Reading a Designed Interface on RaiA: Worked Problems

The target is the ribosome-associated translation inhibitor RaiA from Spirochaetota, and the binder is a small designed protein.

Target sequence: MNVDVRSVHFDLGAPTREYLDKKLERLNFAKDTIVTVDFAFTKEKDFICESTIHFRWGNQAHIQERDFELAAGIDKLIDKMEMKVRKEKEKVQDRNK
Starting binder sequence: GEPLLDREEAMFLVRELRERISAEPDPKAVFRRRFGEFRSRFERIPGLNPEQIDEIFRRYDRRIDRADDERSRVVIDEFFNEIEDAVRR

In silico complex, binder last:
């Protein structure tokens, strides 16, 4: 799957990008159904951590989390992404019965 | 007294420390062990006052204590982002 990452109002450093890439491995169970994942991280008073997941059948999932700590925001974002991907895979499998 | 760092010298110092800490096998351990030394050095950076420095160090002391090894690299990176931002202002 293709991964795009952008940041606004701060520099996303190499340590943080490596952290994100490692956490994304939790989605490897669905790598054959995900085409792209787009991340956007914005610094205001807190961090706004957003992702859009593009599935091969054409639909999308949008997830947003906020936290004053970037690592915690990434963790929460990945947790919700994993839940969303599992639910989407279950729907597709059920429809194919 | 001692000469004050100009803004570019201060930024170079901060970035050098950031790179050296990033290169450590255990950056969390080095950060925690050298906490007081970092605080003393950063108090001399133009654009920061002692209260501002103290607040940043208190927040990141708590954050690094709570961070596991994986998170600690992100926490330290954001610490240096805050210090660099303060030097720019």
């Amino acid at each position: 799957m293709n991964v795009d990452v952008r940041s606004v109002h701060f520099d996303l450093g190499a340590p943080t990008r490596e952290y994100l890439d490692k956490k994304l491995e939790r989605l490897n169970f669905a790598k054959d159904t995900i085409v792209t994942v787009d991340f956007a991280f914005t610094k205001e008073k807190d961090f706004i951590c957003e992702s859009t997941i593009h599935f091969r059948w054409g639909n999308q999932a949008h997830i947003q989390e906020r936290d004053f700590e970037l690592a915690a925001g990434i963790d929460k974002l990945i947790d919700k992404m994993e839940m969303k991907v599992r639910k989407e895979k279950e729907k597709v499998q059920d429809r194919n019965k | 007294g001692e000469p004050l760092l100009d803004r570019e010298e201060a930024m170079f110092l901060v970035r050098e420390l950031r790179e050296r800490i990033s290169a450590e096998p255990d950056p969390k351990a080095v950060f925690r062990r050298r906490f007081g030394e970092f605080r003393s050095r950063f108090e001399r950076i133009p654009g920061l006052n002692p209260e501002q420095i103290d607040e940043i160090f208190r927040r990141y002391d708590r954050r690094i204590d709570r961070a596991d090894d994986e998170r600690s690299r992100v926490v330290i990176d954001e610490f240096f982002n805050e210090i660099e931002d303060a030097v720019r202002r």

The structures and the effects of mutations described here are all computed by a structure prediction model, and no experiment has confirmed them.

1. Problem: The first candidate carries A10L. Ala10 sits on the binder's helix 1 and has no steady contact with the target. Leucine keeps the position nonpolar but adds bulk. Can a residue that doesn't touch the target change the predicted binding?
Solution: Computed binding goes up, and A10L is carried forward. Leu10 still makes no steady target contact. The one new contact is elsewhere, where binder Glu70 forms a salt bridge with target Lys22. The contacts don't show how position 10 would bring that about, so the cause stays open.

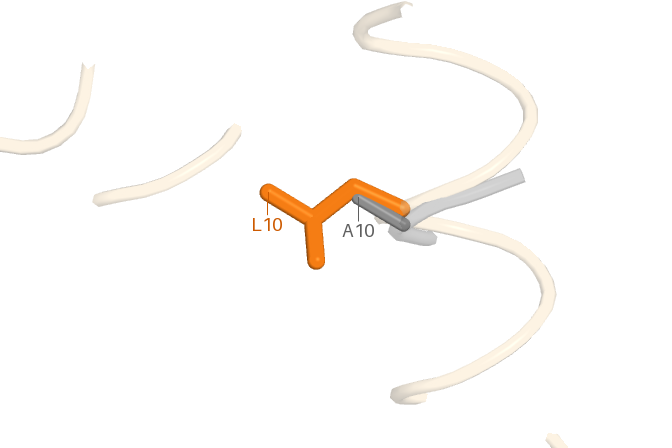
Close-up of A10L, with the old side chain in gray and the new one in orange; target residues are blue in these close-ups, but none is near enough to be drawn here. These views use one predicted model apiece and draw its polar contacts as dashes; some don't hold up in repeat predictions, and the text doesn't count them.

2. Problem: Next comes N81K, on the binder's helix 4. Asn81 hydrogen-bonds through its side chain to the backbone of Asp11, in a target loop. Lysine is longer and positively charged, and Asp11 is negative. Does the swap pay?
Solution: The candidate comes out behind in the prediction, so Asn81 stays. Lys81 reaches the backbone of both Asp11 and Leu12, yet binder Val74 loses its packing on Leu70 and binder Asp77 loses a hydrogen bond to Thr16. A likely reason is that the longer side chain is harder to fit here, at a cost to contacts nearby.

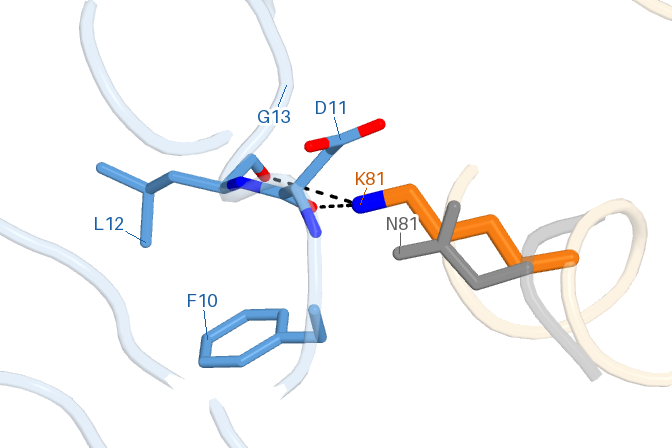
Close-up of N81K with target residues Phe10, Asp11, Leu12 and Gly13.

3. Problem: E82I replaces an acid on helix 4 with a branched, greasy side chain. Glu82 only grazes Lys43, on a target strand. With so little contact at stake, how much can the mutation matter?
Solution: A great deal. Computed binding falls sharply, and the model no longer settles on a trustworthy placement of the binder, so no new contacts can be read. Glu82 remains. Losing a negative charge near a lysine may contribute, but such a light contact doesn't explain so large a drop.

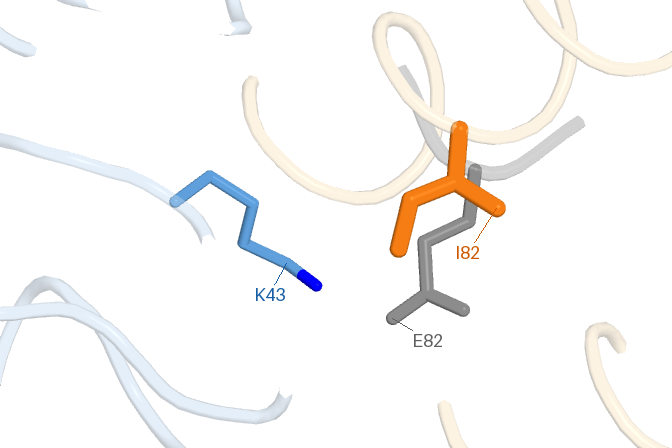
Close-up of E82I with target residue Lys43.

4. Problem: E70Y puts an aromatic ring on helix 4 in place of an acid. In the best design so far, Glu70 lies against Tyr19 and Lys22 on a target helix and forms a salt bridge with Lys22. Is a ring beside Tyr19 worth more than the charge?
Solution: Not by this prediction, where the candidate comes out behind and Glu70 is kept. Tyr70 still packs against Tyr19 and Lys22 and adds a hydrogen bond to the backbone of Glu18, while binder Arg71 gains a salt bridge with Glu69. Against that, the Lys22 salt bridge goes, as do Val74's contact with Leu70 and Asp77's hydrogen bond to Thr16. The likely reason is that an acid suits this lysine-rich patch better than an uncharged ring.

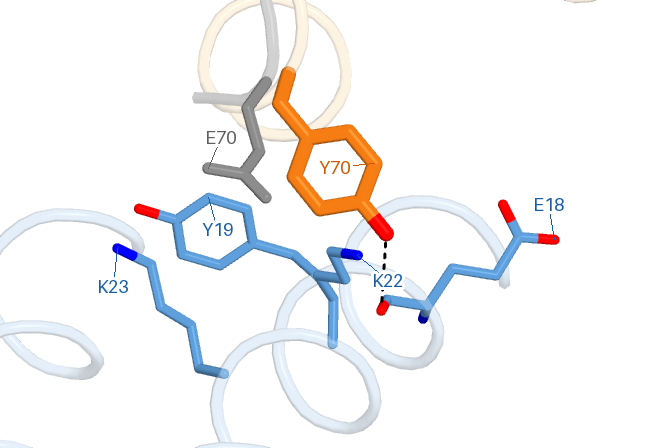
Close-up of E70Y with target residues Glu18, Tyr19, Lys22 and Lys23.

5. Problem: E78F also trades an acid on helix 4 for an aromatic ring. Glu78 rests against Phe47 and Leu70, two nonpolar target residues, and forms no salt bridge. Would phenylalanine be more at home?
Solution: Computed binding goes down, and Glu78 stays. Phe78 keeps both contacts and adds Phe10, so the local packing grows. Elsewhere, though, Glu70 loses its salt bridge with Lys22, Val74 its contact with Leu70, and Asp77 its hydrogen bond to Thr16. The ring may be too bulky and rigid to settle here without disturbing its neighbors.

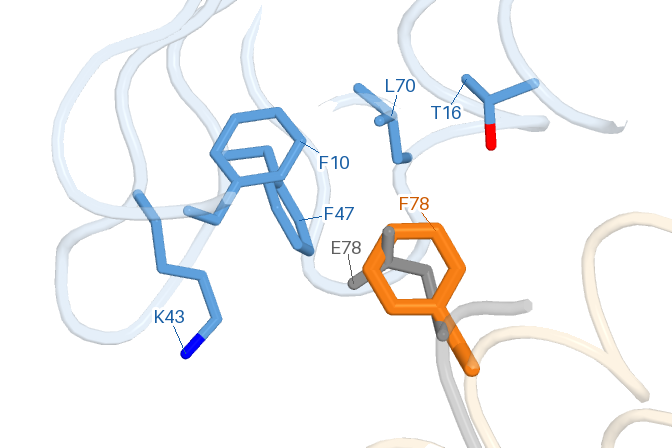
Close-up of E78F with target residues Phe10, Thr16, Lys43, Phe47 and Leu70.

6. Problem: E78M tests the same position with a different nonpolar side chain, long, unbranched and flexible. The residue being replaced is again Glu78, resting on Phe47 and Leu70. What does methionine do?
Solution: This candidate comes out ahead in the prediction, and E78M joins the best design so far. Met78 touches Phe10, Phe47 and Leu70, the same trio that phenylalanine reached, and binder Asn81 now also packs against Asp11. Unlike Phe78, it costs none of the neighboring contacts. A flexible nonpolar chain probably adapts to this greasy pocket more easily than a rigid ring.

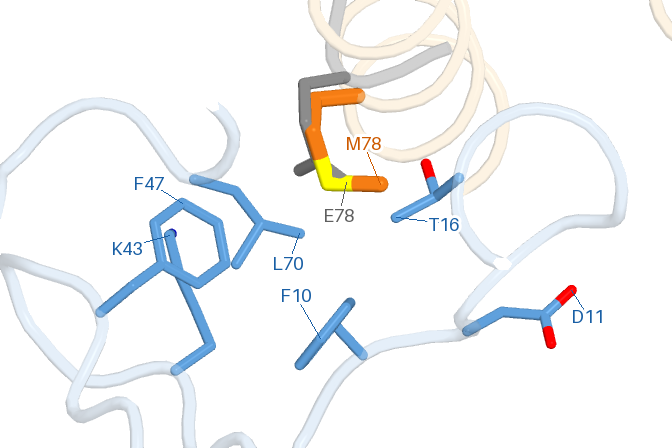
Close-up of E78M with target residues Phe10, Asp11, Thr16, Lys43, Phe47 and Leu70.

7. Problem: R66Y moves to the binder's helix 3. In the best design so far, Arg66 has no steady contact with the target, although acidic Glu69 is near. Tyrosine removes the positive charge and brings a ring. Is the position free to change?
Solution: Apparently not, since computed binding goes down and Arg66 is retained. Tyr66 has no steady target contact either, and the only recorded loss is Asn81's packing against Asp11, on another helix. Those contacts don't account for the result.

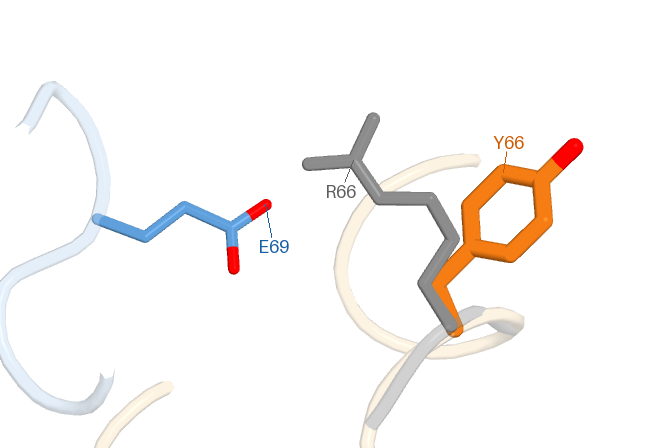
Close-up of R66Y with target residue Glu69.

8. Problem: V74I adds a single carbon to a nonpolar residue on helix 4. Val74 packs against Thr16, Tyr19, Leu70 and Ala71, a cluster on the target's helices. Does a slightly larger side chain fill the space better?
Solution: The candidate falls far behind in the prediction, and Val74 stays. Ile74 keeps Thr16, Tyr19 and Ala71 but loses Leu70, and binder Asp77 loses its hydrogen bonds to Thr16 and to the backbone of Gly13. The space around position 74 is probably too tight for the extra carbon.

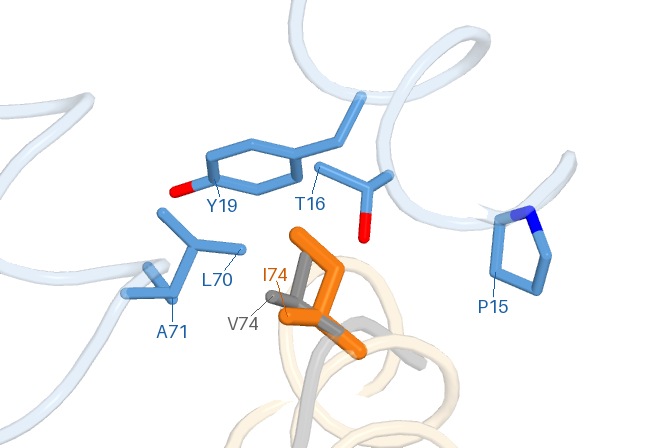
Close-up of V74I with target residues Pro15, Thr16, Tyr19, Leu70 and Ala71.

9. Problem: R66M returns to helix 3. Arg66 still shows no steady target contact. Methionine is also long and flexible, but it has no charge. Which matters here, the shape or the charge?
Solution: Computed binding goes down again, so Arg66 remains. Met66 makes no steady contact, and no other contact is seen to change. Both uncharged replacements have now come out behind, which hints that a positive charge near Glu69 is useful, though the contacts don't prove it.

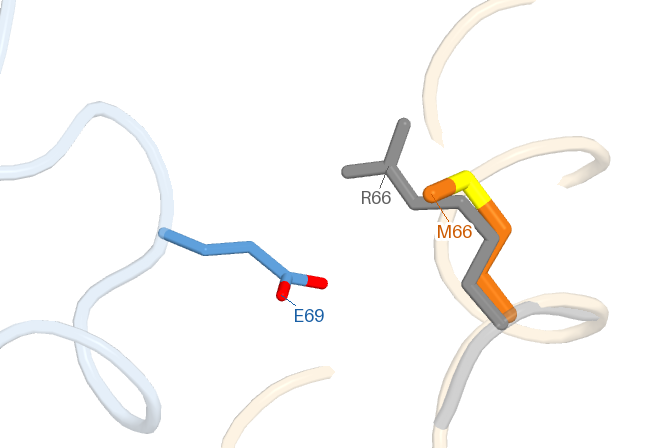
Close-up of R66M with target residue Glu69.

10. Problem: N81S shortens the helix 4 residue that faces the Asp11 loop. Asn81 packs on Asp11 and hydrogen-bonds to its backbone. Serine is polar too, but smaller. What happens when the reach is cut back?
Solution: The prediction puts this candidate ahead, and N81S is carried forward. Ser81 itself only brushes Phe10 and Asp11. Two arginines on the binder's helix 1 now take part instead: Arg15 forms a salt bridge with Asp11, and Arg18 hydrogen-bonds to its backbone. The smaller side chain may leave room for them to approach.

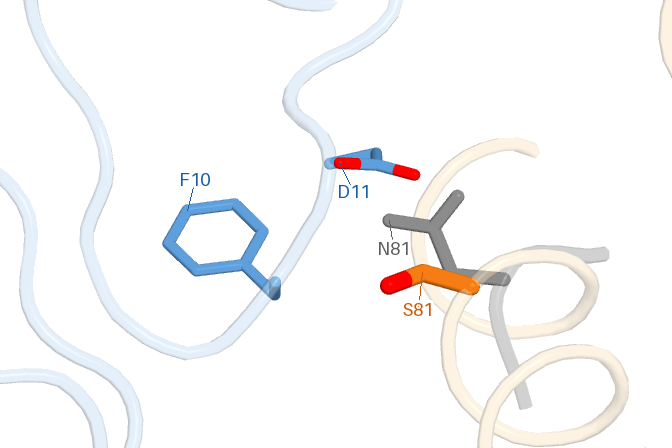
Close-up of N81S with target residues Phe10 and Asp11.

11. Problem: R71L swaps a long, charged helix 4 residue for a nonpolar one. Arg71 packs against Tyr19, Ala71 and Ala72 and forms a salt bridge with Asp75. Can leucine hold this mostly nonpolar surface without the charge?
Solution: Computed binding drops steeply, and Arg71 is kept. Leu71 touches only Tyr19. The Asp75 salt bridge is gone, along with Glu70's salt bridge to Lys23 and Val74's packing on Leu70. Leucine probably lacks both the length and the charge this spot rewards.

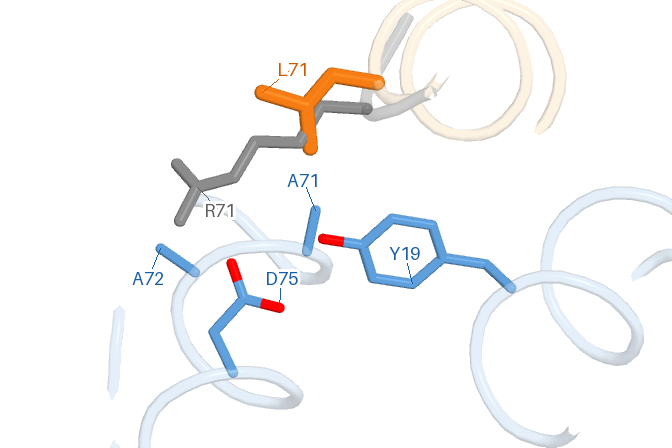
Close-up of R71L with target residues Tyr19, Ala71, Ala72 and Asp75.

12. Problem: F12V trims a large aromatic residue on helix 1 to a small branched one. Phe12 has no steady contact with the target. Does its size matter to the interface?
Solution: The prediction barely moves, and the best design so far stays as it is. Val12 has no steady target contact either, and no other contact is seen to change, which agrees with the flat result.

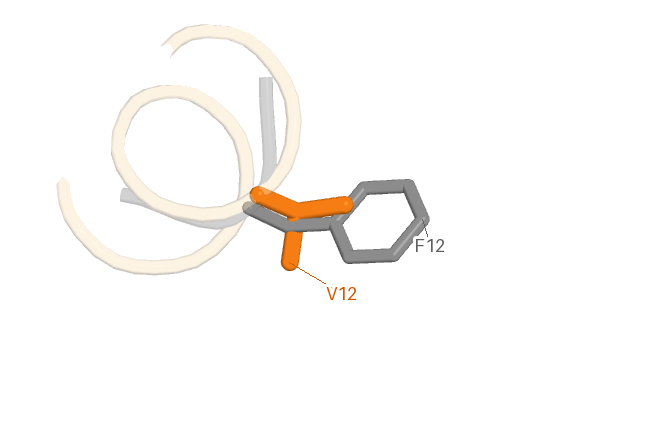
Close-up of F12V, with no target residue near enough to be drawn.

13. Problem: D85T removes a negative charge near the end of helix 4. Asp85 lightly touches His9, in a target loop. Is that touch worth keeping?
Solution: Computed binding stays about level, so the mutation isn't adopted. Thr85 makes no steady contact, and Arg15's salt bridge with Asp11 disappears as well. Neither loss appears to count for much in the prediction.

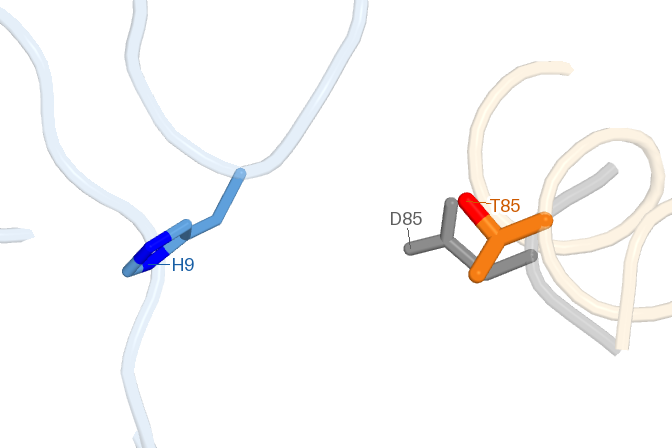
Close-up of D85T with target residue His9.

14. Problem: E84L deals with a like-charge pairing. Glu84, on helix 4, sits close to Asp11, and two acids should repel. Does a neutral leucine bring relief?
Solution: The outcome is about even, and Glu84 stays. Leu84 just grazes Asp11. Around it contacts are traded: Arg18 gains a salt bridge with Asp11 and Ser81 a hydrogen bond to its backbone, while Arg15 and Arg88 lose their salt bridges with Asp11. These gains and losses may roughly cancel.

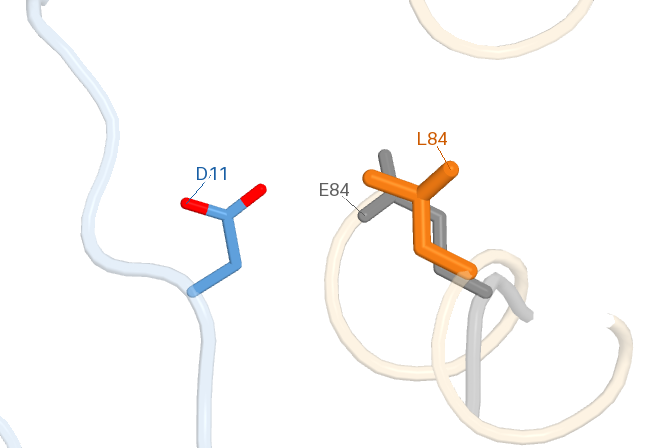
Close-up of E84L with target residue Asp11.

15. Problem: S81R puts a long, positively charged side chain where Ser81 lightly touches Phe10 and Asp11. Arginine could in principle pair with Asp11. Does it?
Solution: No salt bridge forms, and the candidate lands far behind in the prediction, so Ser81 stays. Arg81 only skims Asp11 and Gly13. Arg15 and Arg18 lose their bonds to Asp11, and Arg66 loses a salt bridge with Glu69. As with lysine earlier, a long charged side chain seems to crowd this position.

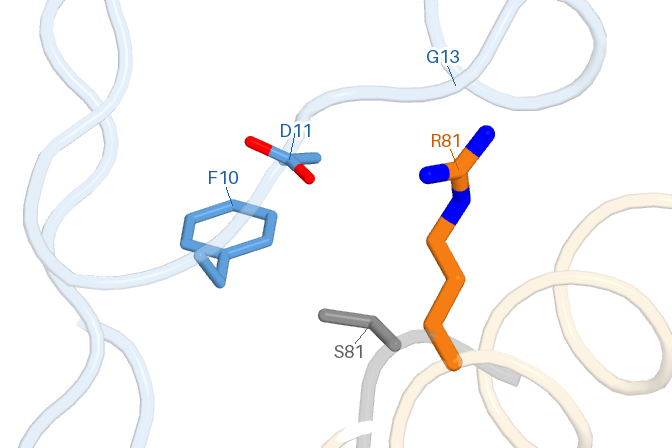
Close-up of S81R with target residues Phe10, Asp11 and Gly13.

16. Problem: R71I tries a branched nonpolar side chain where Arg71 packs on Tyr19, Ala71 and Ala72 and pairs with Asp75. Does it do better than a charged residue here?
Solution: It comes out behind, and Arg71 remains. Ile71 keeps Tyr19 and Ala71 but loses Ala72 and the Asp75 salt bridge. Glu70 also loses its salt bridge with Lys23, while Arg63 gains one with Glu69. As with leucine, the missing charge and reach are the likely cause.

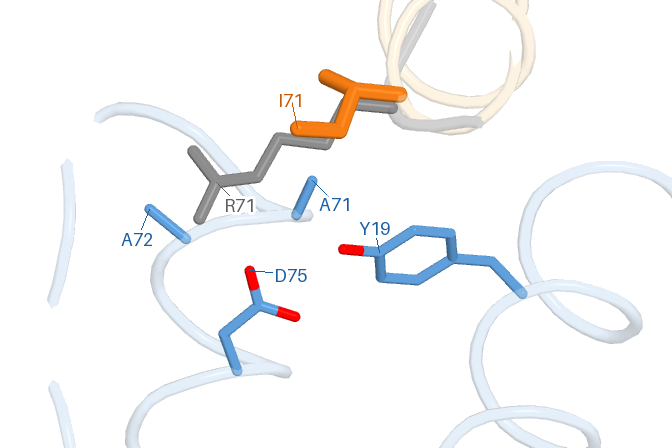
Close-up of R71I with target residues Tyr19, Ala71, Ala72 and Asp75.

17. Problem: R18S shortens a helix 1 residue. Arg18 hydrogen-bonds through its side chain to the backbone of Asp11. Serine can also form hydrogen bonds, but is much shorter. Is it enough?
Solution: Computed binding goes down, and Arg18 is kept. Ser18 has no steady contact with the target, probably because it is too short to reach the loop.

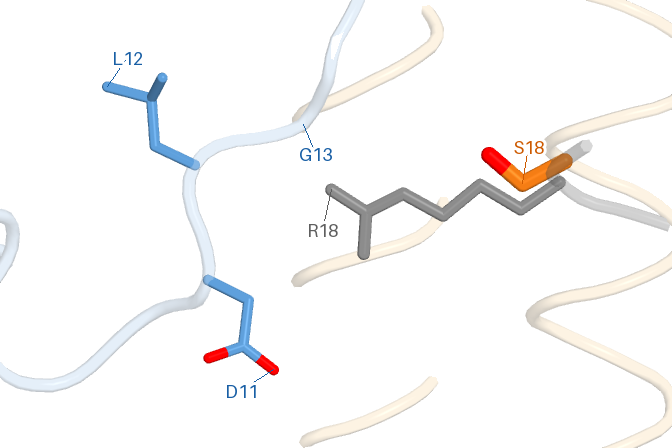
Close-up of R18S with target residues Asp11, Leu12 and Gly13.

18. Problem: R15H changes another helix 1 arginine, one that forms a salt bridge with Asp11. Histidine is shorter and less reliably charged. How much rests on that bridge?
Solution: Little, it seems, since the prediction is nearly unchanged and Arg15 stays. His15 makes no steady target contact. The salt bridge probably adds little to the computed binding, in line with its loss in the even result for D85T.

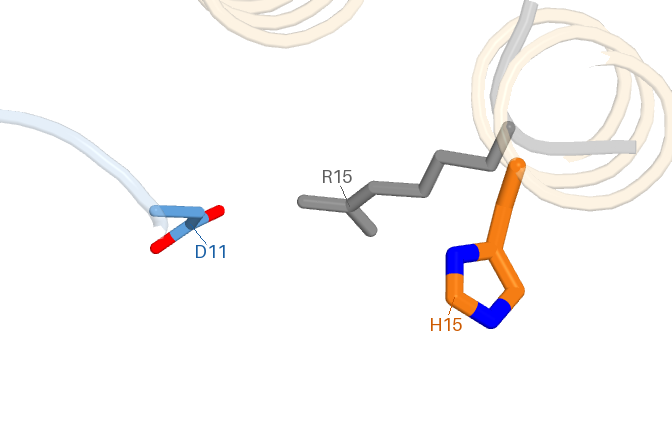
Close-up of R15H with target residue Asp11.

The overall best design therefore carries A10L/E78M/N81S, and its computed binding is far better than that of the starting design.

Final binder sequence: GEPLLDREELMFLVRELRERISAEPDPKAVFRRRFGEFRSRFERIPGLNPEQIDEIFRRYDRRIDRADDERSRVVIDMFFSEIEDAVRR

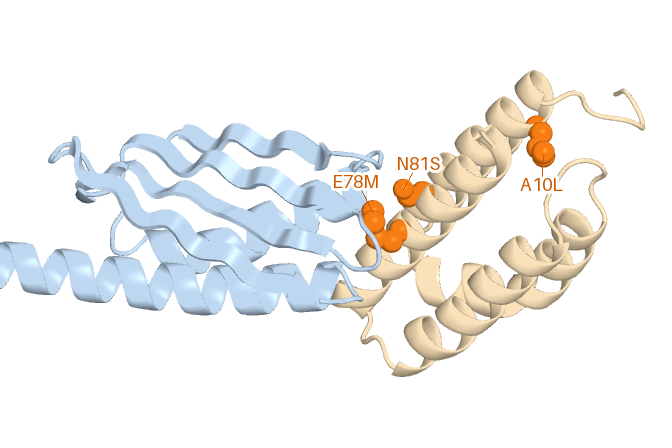
The whole final complex, with the target in pale blue, the binder in pale orange and the side chains that differ from the start as orange spheres.

What does this target want from a binder? The predictions favor a helix 4 that carries most of the interface, with helices 1 and 3 in support. At position 74 they favor a compact valine against Thr16, Tyr19, Leu70 and Ala71; even isoleucine is costly. At position 71 they favor arginine, which is long enough to pack along the target helices and charged to pair with Asp75. Leucine and isoleucine both fall short. At position 70 an acid suits Lys22 and Lys23 better than tyrosine does.

Position 78 faces Phe10, Phe47 and Leu70 and favors a flexible nonpolar side chain. Methionine helps there, while phenylalanine, with the same contacts, does not. Position 81, beside the Asp11 loop, favors a small polar residue. Serine improves on asparagine, whereas lysine and arginine do worse despite the acid nearby. Glu82 is best left alone, although its light contact with Lys43 doesn't explain why.

In the supporting helices, Arg18 is worth keeping for its reach to the Asp11 loop, and Arg66 for a positive charge near Glu69, though the evidence for that reason is thinner. Positions 12, 15, 84 and 85 tolerate the single changes tried. Leucine at position 10 helps without touching the target, for reasons the contacts don't reveal.

What to avoid, then, is added bulk where the fit is already close, loss of charges that face an opposite charge on the target's helices, and the assumption that more contact at one position means better binding overall.